Designing a minibinder against a Williamsia DUF3263 protein

The starting design is a helical minibinder of 94 residues that takes up no reliable position on its target, a DUF3263 domain-containing protein from Williamsia. All structures here are predictions, and every verdict on binding is computed from them, not measured.

Target sequence, possibly a single domain of the protein: MYASTRIQQHIARWTPDRYDTAMIEFALQWQYFGGGDAAEIFETFGLPERHYFQRLLGWMSADGVPGVDDDARCRITEVCHRRLAA

Starting design: SNFLKKDLTPEELKDLKKDAKLHIKAAKKRGKKPGGKKMTDKEYKSYVKGIDKAKKFNEVLDVVLEVVEEFPDQAIFFLPLLENMLKIAKKLEQ

Computed backbone of the complex, before any changes:
Amino acid sequence: MYASTRIQQHIARWTPDRYDTAMIEFALQWQYFGGGDAAEIFETFGLPERHYFQRLLGWMSADGVPGVDDDARCRITEVCHRRLAA
Amino acid sequence: SNFLKKDLTPEELKDLKKDAKLHIKAAKKRGKKPGGKKMTDKEYKSYVKGIDKAKKFNEVLDVVLEVVEEFPDQAIFFLPLLENMLKIAKKLEQ
């Protein structure tokens, strides 16, 4: 079996929507407080700070994110840019 | 079996091992999730030893997938590592 197939089968067994939802909820929770602490981000999502904000920015730049209105999208986008500029 | 056309350079393998060990260490630290089991010091040391001994991409992958299978409550936190490894695997299989 191809290594890529093995990896895809493991990822498919998870609930990626729950992971993505948790990231959105965390971003909403911390949108007014600078986006959240790097240590907590890694403990919660397994992502280094820069990877988290890059991924989140990609989501905010895409068409419609469930549960995120335009004001929150703009605010979270600004937070992502600020954290990625540091 | 895994059908790679090529493999990682020594530097690329070193970087992957570092990333894998970081995620295994975080999983050990998080070992308080409801319904899951805590990774013991013995298990942690065994996984790290397996990563350190790995000579090629697939050997690192085998350890990572073993961790995810033994600690399914930790699996979702390995998503970034596994997504990166998926990109690497596809490149190596070209």

Mutations are always in the binder, and each variant is made from the running best and compared with it.

The first variant changes K to R at position 29 and L to M at position 79, and it ranks about level with the start. Both swaps preserve the side chain's character, positive in helix 1 and hydrophobic in helix 4. The binder still has no dependable placement, and neither is kept.

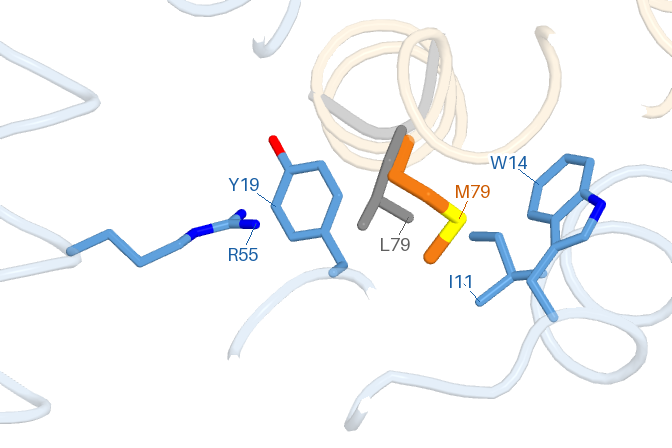
L to M at binder position 79 near target I11, W14, Y19 and R55, with the old side chain in gray, the new one in orange and target residues in blue. The close-ups each come from a single predicted structure, whose polar contacts are dashed; the discussion ignores those that don't recur across predictions.

Changing N to D at position 2, L to M at position 22 and A to L at position 89 is predicted to be harmful. These sit in the opening loop, helix 1 and helix 4. With neither design settled on the target, contacts cannot explain the drop.

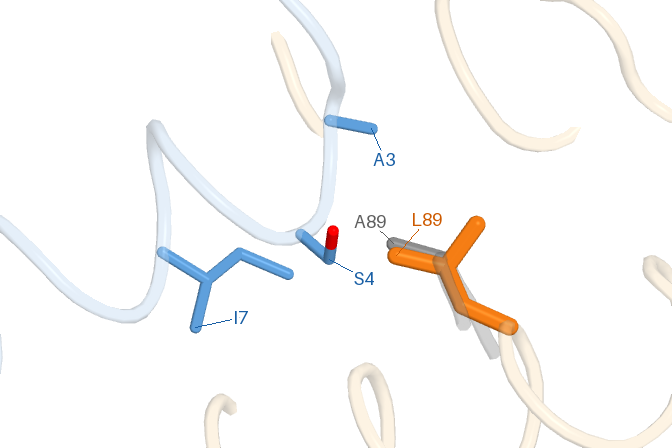
A to L at position 89, with target A3, S4 and I7.

With F to S at position 3 and F to H at position 77, the design ranks far higher. It now has a defined pose. Loop residue S3 rests against target Y2, while H77 in helix 4 lies against target F42, E43 and G46 and hydrogen bonds to their backbone. Histidine can donate a hydrogen bond where phenylalanine cannot, which plausibly suits the exposed backbone at this helix end, though the two mutations share the credit. This becomes the running best.

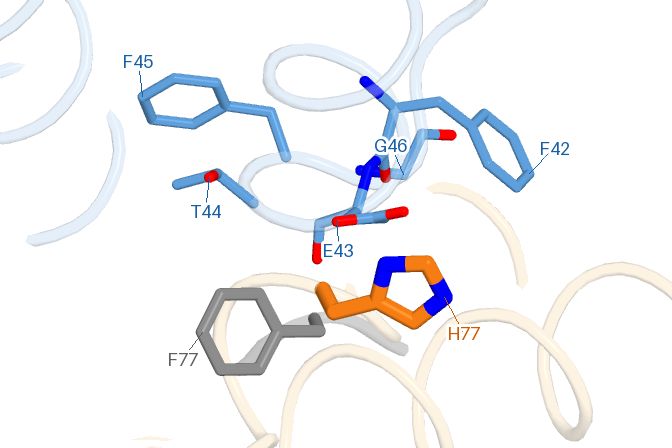
F to H at position 77, beside target F42 through G46.

The variant with F to L at position 57 and E to V at position 93 is expected to be a much weaker binder. Previously, F57 in helix 3 grazed target A3 and I7, while E93 lay against target Y2 and hydrogen bonded to S4 and the backbone of A3 and S4. Now the pose is uncertain. Valine cannot make those side-chain bonds, but losing the ring at 57 may also matter.

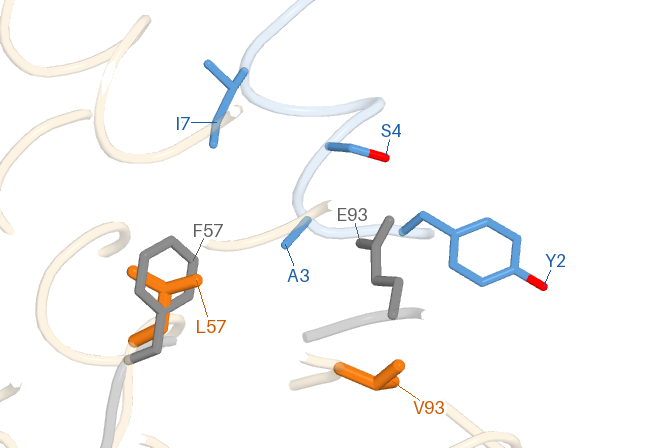
E to V at position 93 and F to L at position 57, laid onto the earlier pose near target Y2, A3, S4 and I7.

Next come H to M at position 77, P to L at position 80 and E to V at position 83, which together rank far lower. M77 loses the backbone hydrogen bonds and only brushes target E43 and T44. P80 nestled against target Y19, F45, G46 and L47, whereas L80 holds no lasting contact. V83 skims target I11 as the glutamate did, so the first two mutations are the likelier causes.

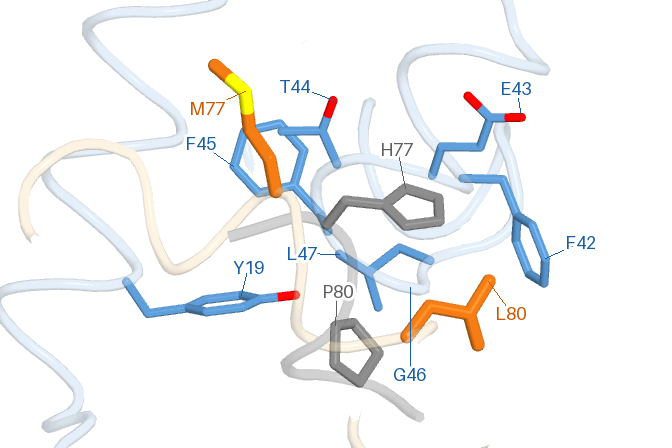
H to M at position 77 and P to L at position 80, with target Y19 and F42 through L47.

A combination of K to R at position 29, R to I at position 30 and L to S at position 86 is predicted to be harmless. R29 keeps the salt bridge to target E43, and I30 still touches that residue. L86 lay against target S4, I7 and Q8; serine keeps the I7 contact and hydrogen bonds to Q8, perhaps offsetting its smaller surface. The running best is unchanged.

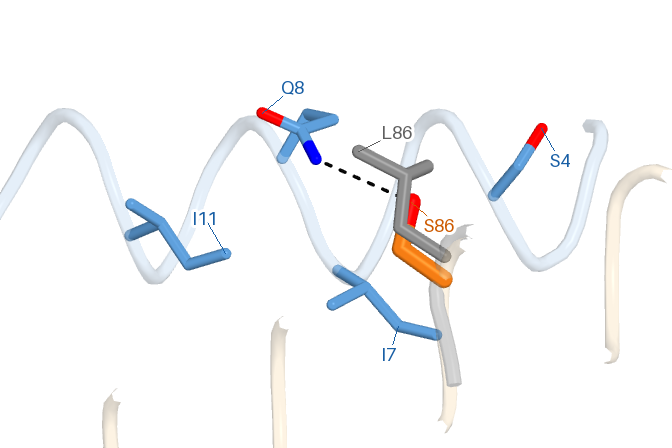
L to S at position 86, with target S4, I7, Q8 and I11.

Mutating R to F at position 30 and N to V at position 58 gives a far lower rank. R30 leaned on target E43 and N58 lightly touched target A3, but the variant has no reliable placement. Since isoleucine was accepted at 30, lost charge alone is an unlikely explanation. The bulky ring or the valine in helix 3 could be responsible.

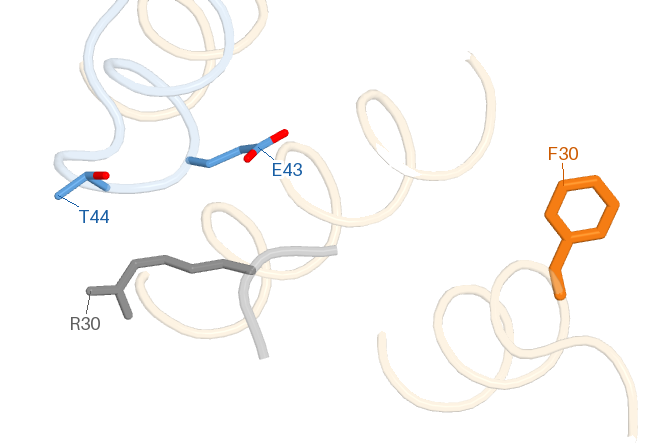
R to F at position 30, laid onto the earlier pose beside target E43 and T44.

Together, S to E at position 3, A to R at position 75 and H to Q at position 77 are predicted to be very harmful. E3 and R75 keep their predecessors' contacts with target Y2 and W14, respectively. Q77 trades histidine's bonds for one to the backbone of target T44, while binder I76 leaves target W14 and P80 leaves target F45. Arginine may be unwelcome so near the target's positive R13, but it is not tested alone.

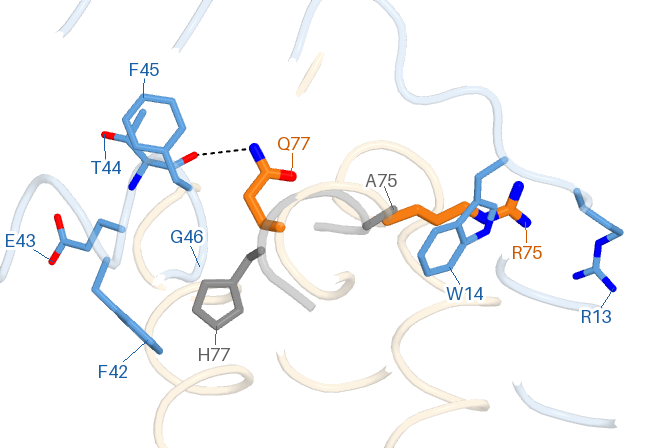
H to Q at position 77 and A to R at position 75, with target R13, W14 and F42 through G46.

Pairing S to E at position 3 with E to Q at position 93 leaves the rank about the same. E3 drifts off target Y2, while Q93 reproduces the glutamate's contact with Y2 and its hydrogen bonds to target A3 and S4. Neither that loop contact nor the charge at 93 appears essential. The pair is not kept.

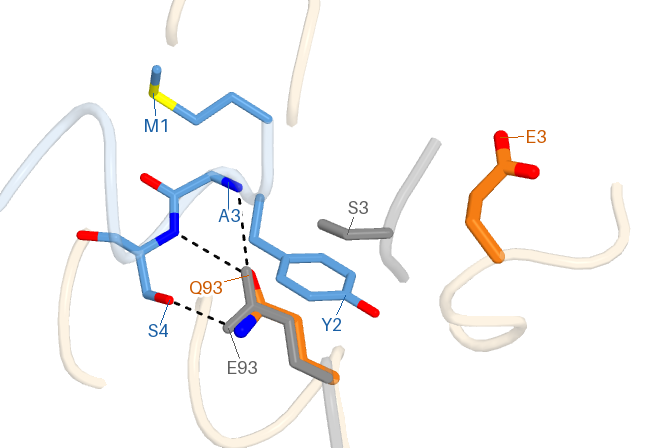
E to Q at position 93 and S to E at position 3, with target M1 through S4.

The variant carrying E to Q at position 59, A to L at position 75 and N to H at position 84 is expected to be a stronger binder. Alanine at 75 reached only target W14; leucine also reaches R13, and binder V68 gains contact with target H10. Positions 59 and 84 stay clear of the target. A larger nonpolar surface against the tryptophan ring and arginine stem is the likeliest benefit, though it is not isolated. All three mutations join the running best.

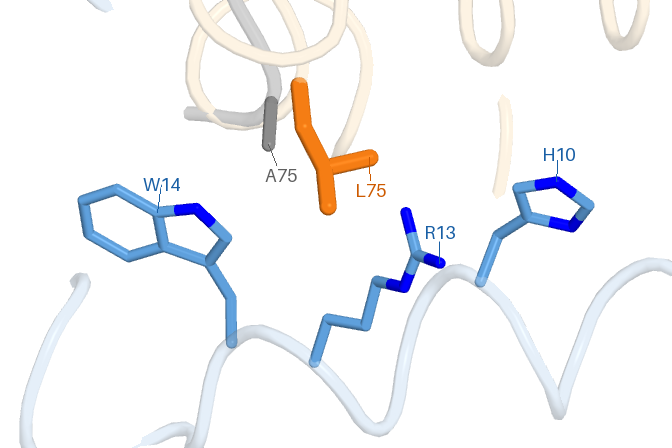
A to L at position 75, with target H10, R13 and W14.

With A to M at position 26, I to T at position 76 and A to G at position 89, the rank falls a long way. M26 keeps target F42 but loses E43. I76 touched the target's aromatic W14, Y19 and F45, whereas the smaller, polar threonine reaches only Y19. G89 gives up alanine's contacts with target A3 and S4, and H77 loses its bond to target G46. This widespread loss of packing probably explains the fall.

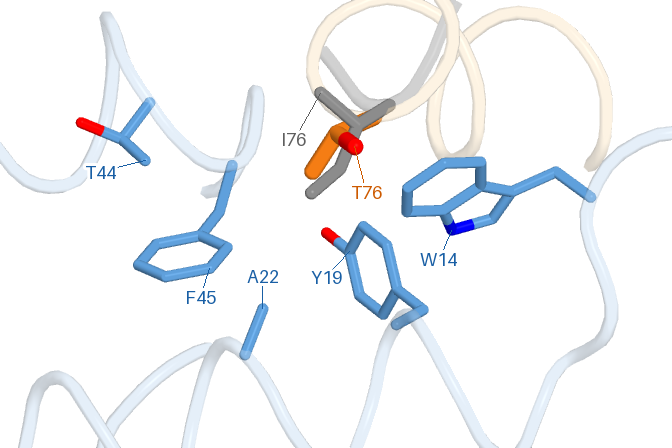
I to T at position 76, with target W14, Y19, A22, T44 and F45.

Changing F to K at position 57, P to S at position 80 and A to L at position 89 is predicted to be strongly harmful. K57 makes no lasting contact, and nearby binder L61 loses target A3 and I7. S80 replaces proline's nonpolar contacts with a hydrogen bond to the backbone of target G46, while L89 touches the same residues as alanine. That bond and a new salt bridge from binder E69 to target R6 apparently cannot make up for the lost packing.

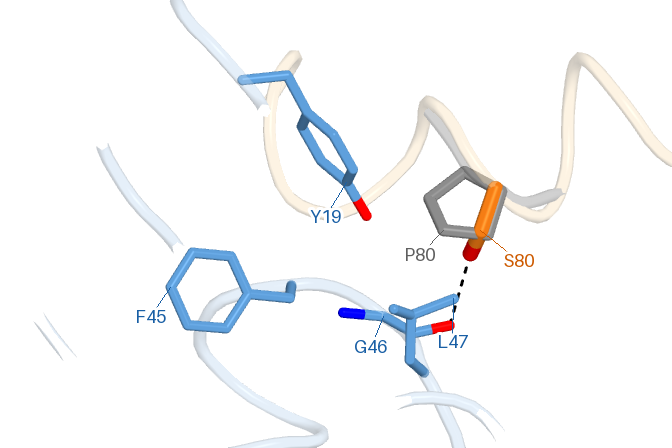
P to S at position 80, with target Y19, F45, G46 and L47.

A variant with N to D at position 58 and E to Q at position 83 ranks far lower. D58 skims target A3 as before, while Q83 loosens the contact with target I11 and brushes target D63. The pose shifts, pulling binder H23 and A26 off target F42. The local contacts do not explain why such modest swaps move the binder.

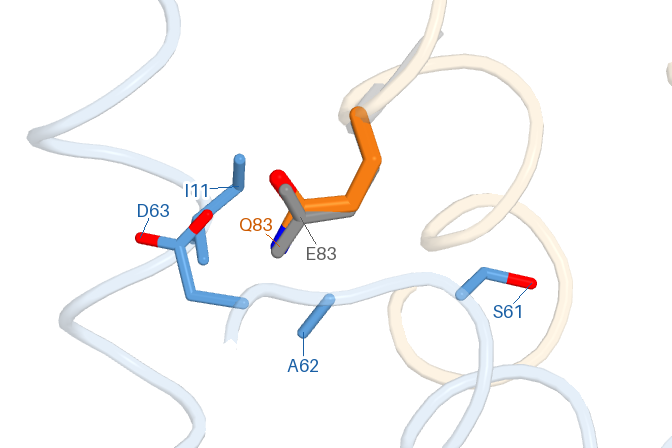
E to Q at position 83, with the old binder laid onto the new pose near target I11 and S61 through D63.

Taken together, H to Q at position 77 and L to M at position 79 are predicted to be harmless. M79 covers target I11, W14 and Y19 just as leucine did. Q77 gives up the backbone hydrogen bonds and rests against target F45, and binder R30 loses target E43. Histidine's bonds are therefore dispensable in this setting, which adds suspicion to R75 in the earlier Q77 variant. Neither mutation is kept.

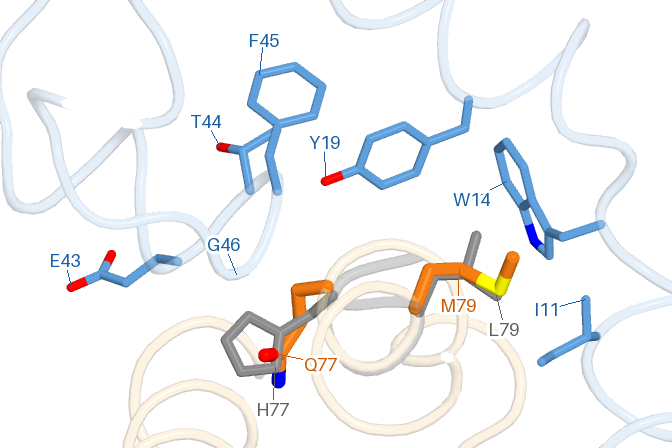
H to Q at position 77 and L to M at position 79, with target I11, W14, Y19 and E43 through G46.

Mutating K to P at position 38 and E to K at position 70 makes the design rank higher. Neither position, in a loop and in helix 3 respectively, holds a target contact before or after. Binder R30 even loses a backbone hydrogen bond to target E43, and P80 leaves target Y19. The contacts do not explain the gain, although proline might stiffen the loop. Both mutations are carried forward.

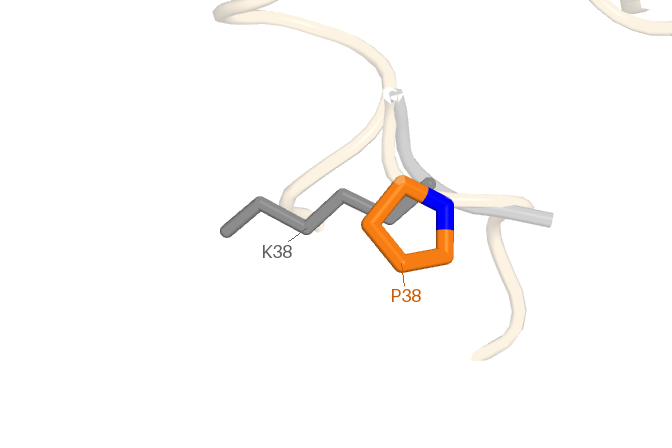
K to P at position 38, with no target residue close enough to draw.

The combination of H to V at position 23, L to N at position 61 and P to W at position 80 is expected to bind much more weakly. V23 loses target F42, and the polar N61 loses target A3. W80 contacts target P48 and H51 in place of F45, G46 and L47, suggesting that it is too large for proline's niche. Binder A26 and K29 also lose contact with target E43.

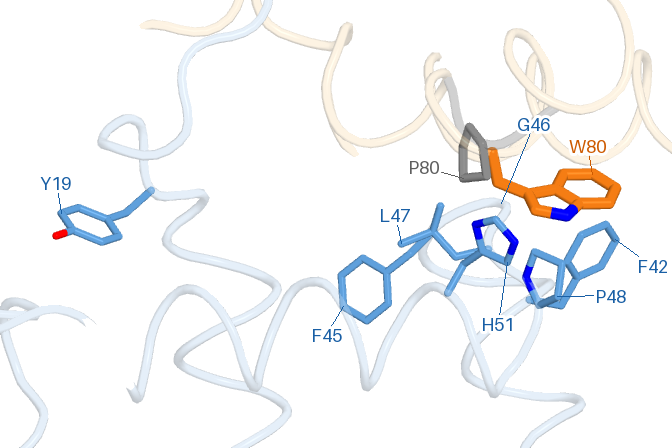
P to W at position 80, with target Y19, F42, F45 through P48 and H51.

With S to E at position 3, K to L at position 29 and H to D at position 77, the design ranks far lower. E3 still touches target Y2, but L29 cannot form the salt bridge to target E43. D77 abandons histidine's site and pairs with target R55 in a shifted pose, and binder L22 and H23 lose target F42. Removing a positive charge and adding a negative one near E43 plausibly drives the move.

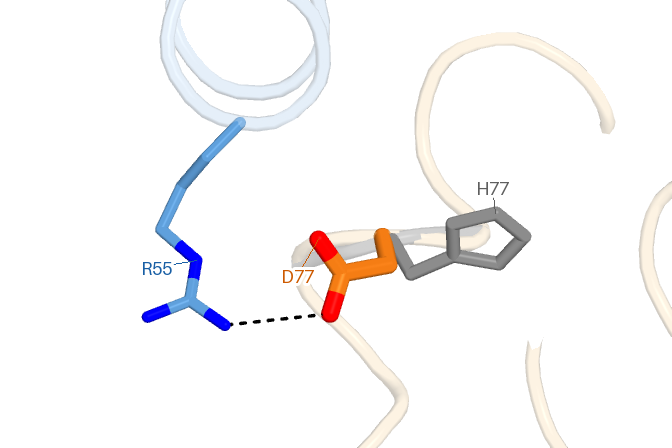
H to D at position 77, with the old binder laid onto the new pose beside target R55.

Changing E to T at position 69 and E to S at position 93 is predicted to be very harmful. E69 in helix 3 touched and hydrogen bonded to target H10, while E93 bonded to target A3 and S4. The variant has no dependable pose. The shorter side chains may fall short of these partners, but their separate effects are unknown.

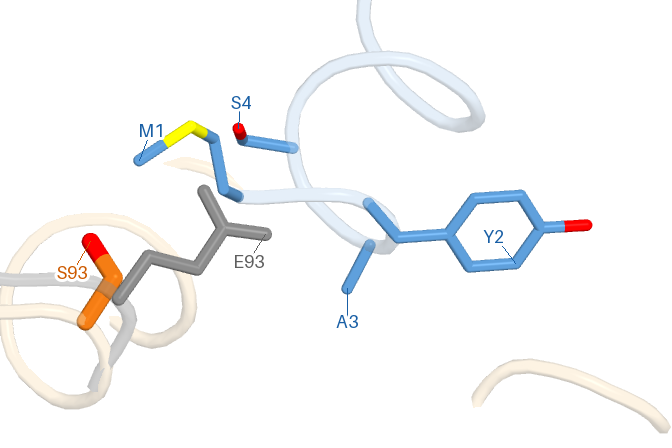
E to S at position 93, with target M1 through S4.

The variant with L to Y at position 86 and E to G at position 93 ranks about the same. Y86 keeps target S4 and I7 but loses I11, and G93 only grazes target Y2. Binder K90 now touches target S4, and Q94 makes a backbone-to-backbone hydrogen bond with it. These contacts may compensate, so losing the bonds of E93 is not always costly. The running best stands.

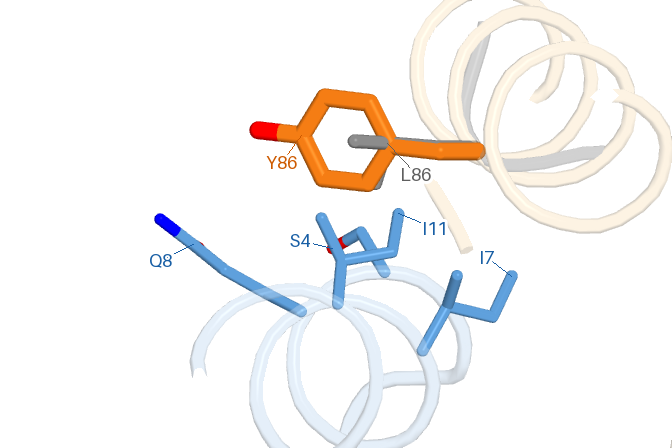
L to Y at position 86, with target S4, I7, Q8 and I11.

The best design overall ranks far higher than the start and has a confidently predicted interface. It carries the mutations to S3, P38, Q59, K70, L75, H77 and H84.

Final design: SNSLKKDLTPEELKDLKKDAKLHIKAAKKRGKKPGGKPMTDKEYKSYVKGIDKAKKFNQVLDVVLEVVEKFPDQLIHFLPLLEHMLKIAKKLEQ

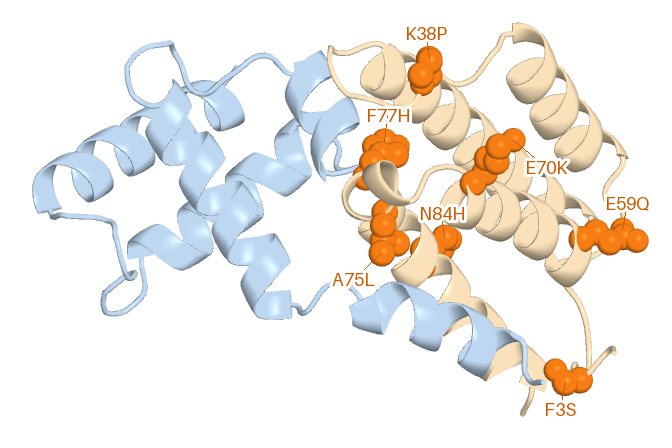
The final complex, with the target pale blue, the binder pale orange and side chains that differ from the start as orange spheres.

The predictions favor a largely nonpolar face on binder helix 4, with L75, I76, L79 and L82 covering target I7, I11, W14 and Y19, and compact P80 against target F45 through L47. Histidine is favored at 77, beside the backbone of target F42 and E43, though glutamine can be accepted. In helix 1, L22, H23 and A26 cover target F42, and lysine or arginine at 29 pairs with target E43. Helix 3 supplies hydrophobic L61 against target A3 and I7, acidic D62 for target R6, and E69 to hydrogen bond with target H10. At the end of helix 4, the predictions favor small A89 and either glutamate or glutamine at 93 for target A3 and S4, with glycine at 93 tolerated alongside Y86. Position 86 accepts varied side chains.

They disfavor arginine at 75, a small polar residue at 76, aspartate at 77, and replacing P80 with leucine, serine or tryptophan. Every variant altering F57, N58, E83 or A89 also ranks lower. All of these were tried alongside other mutations, so each warning remains an inference.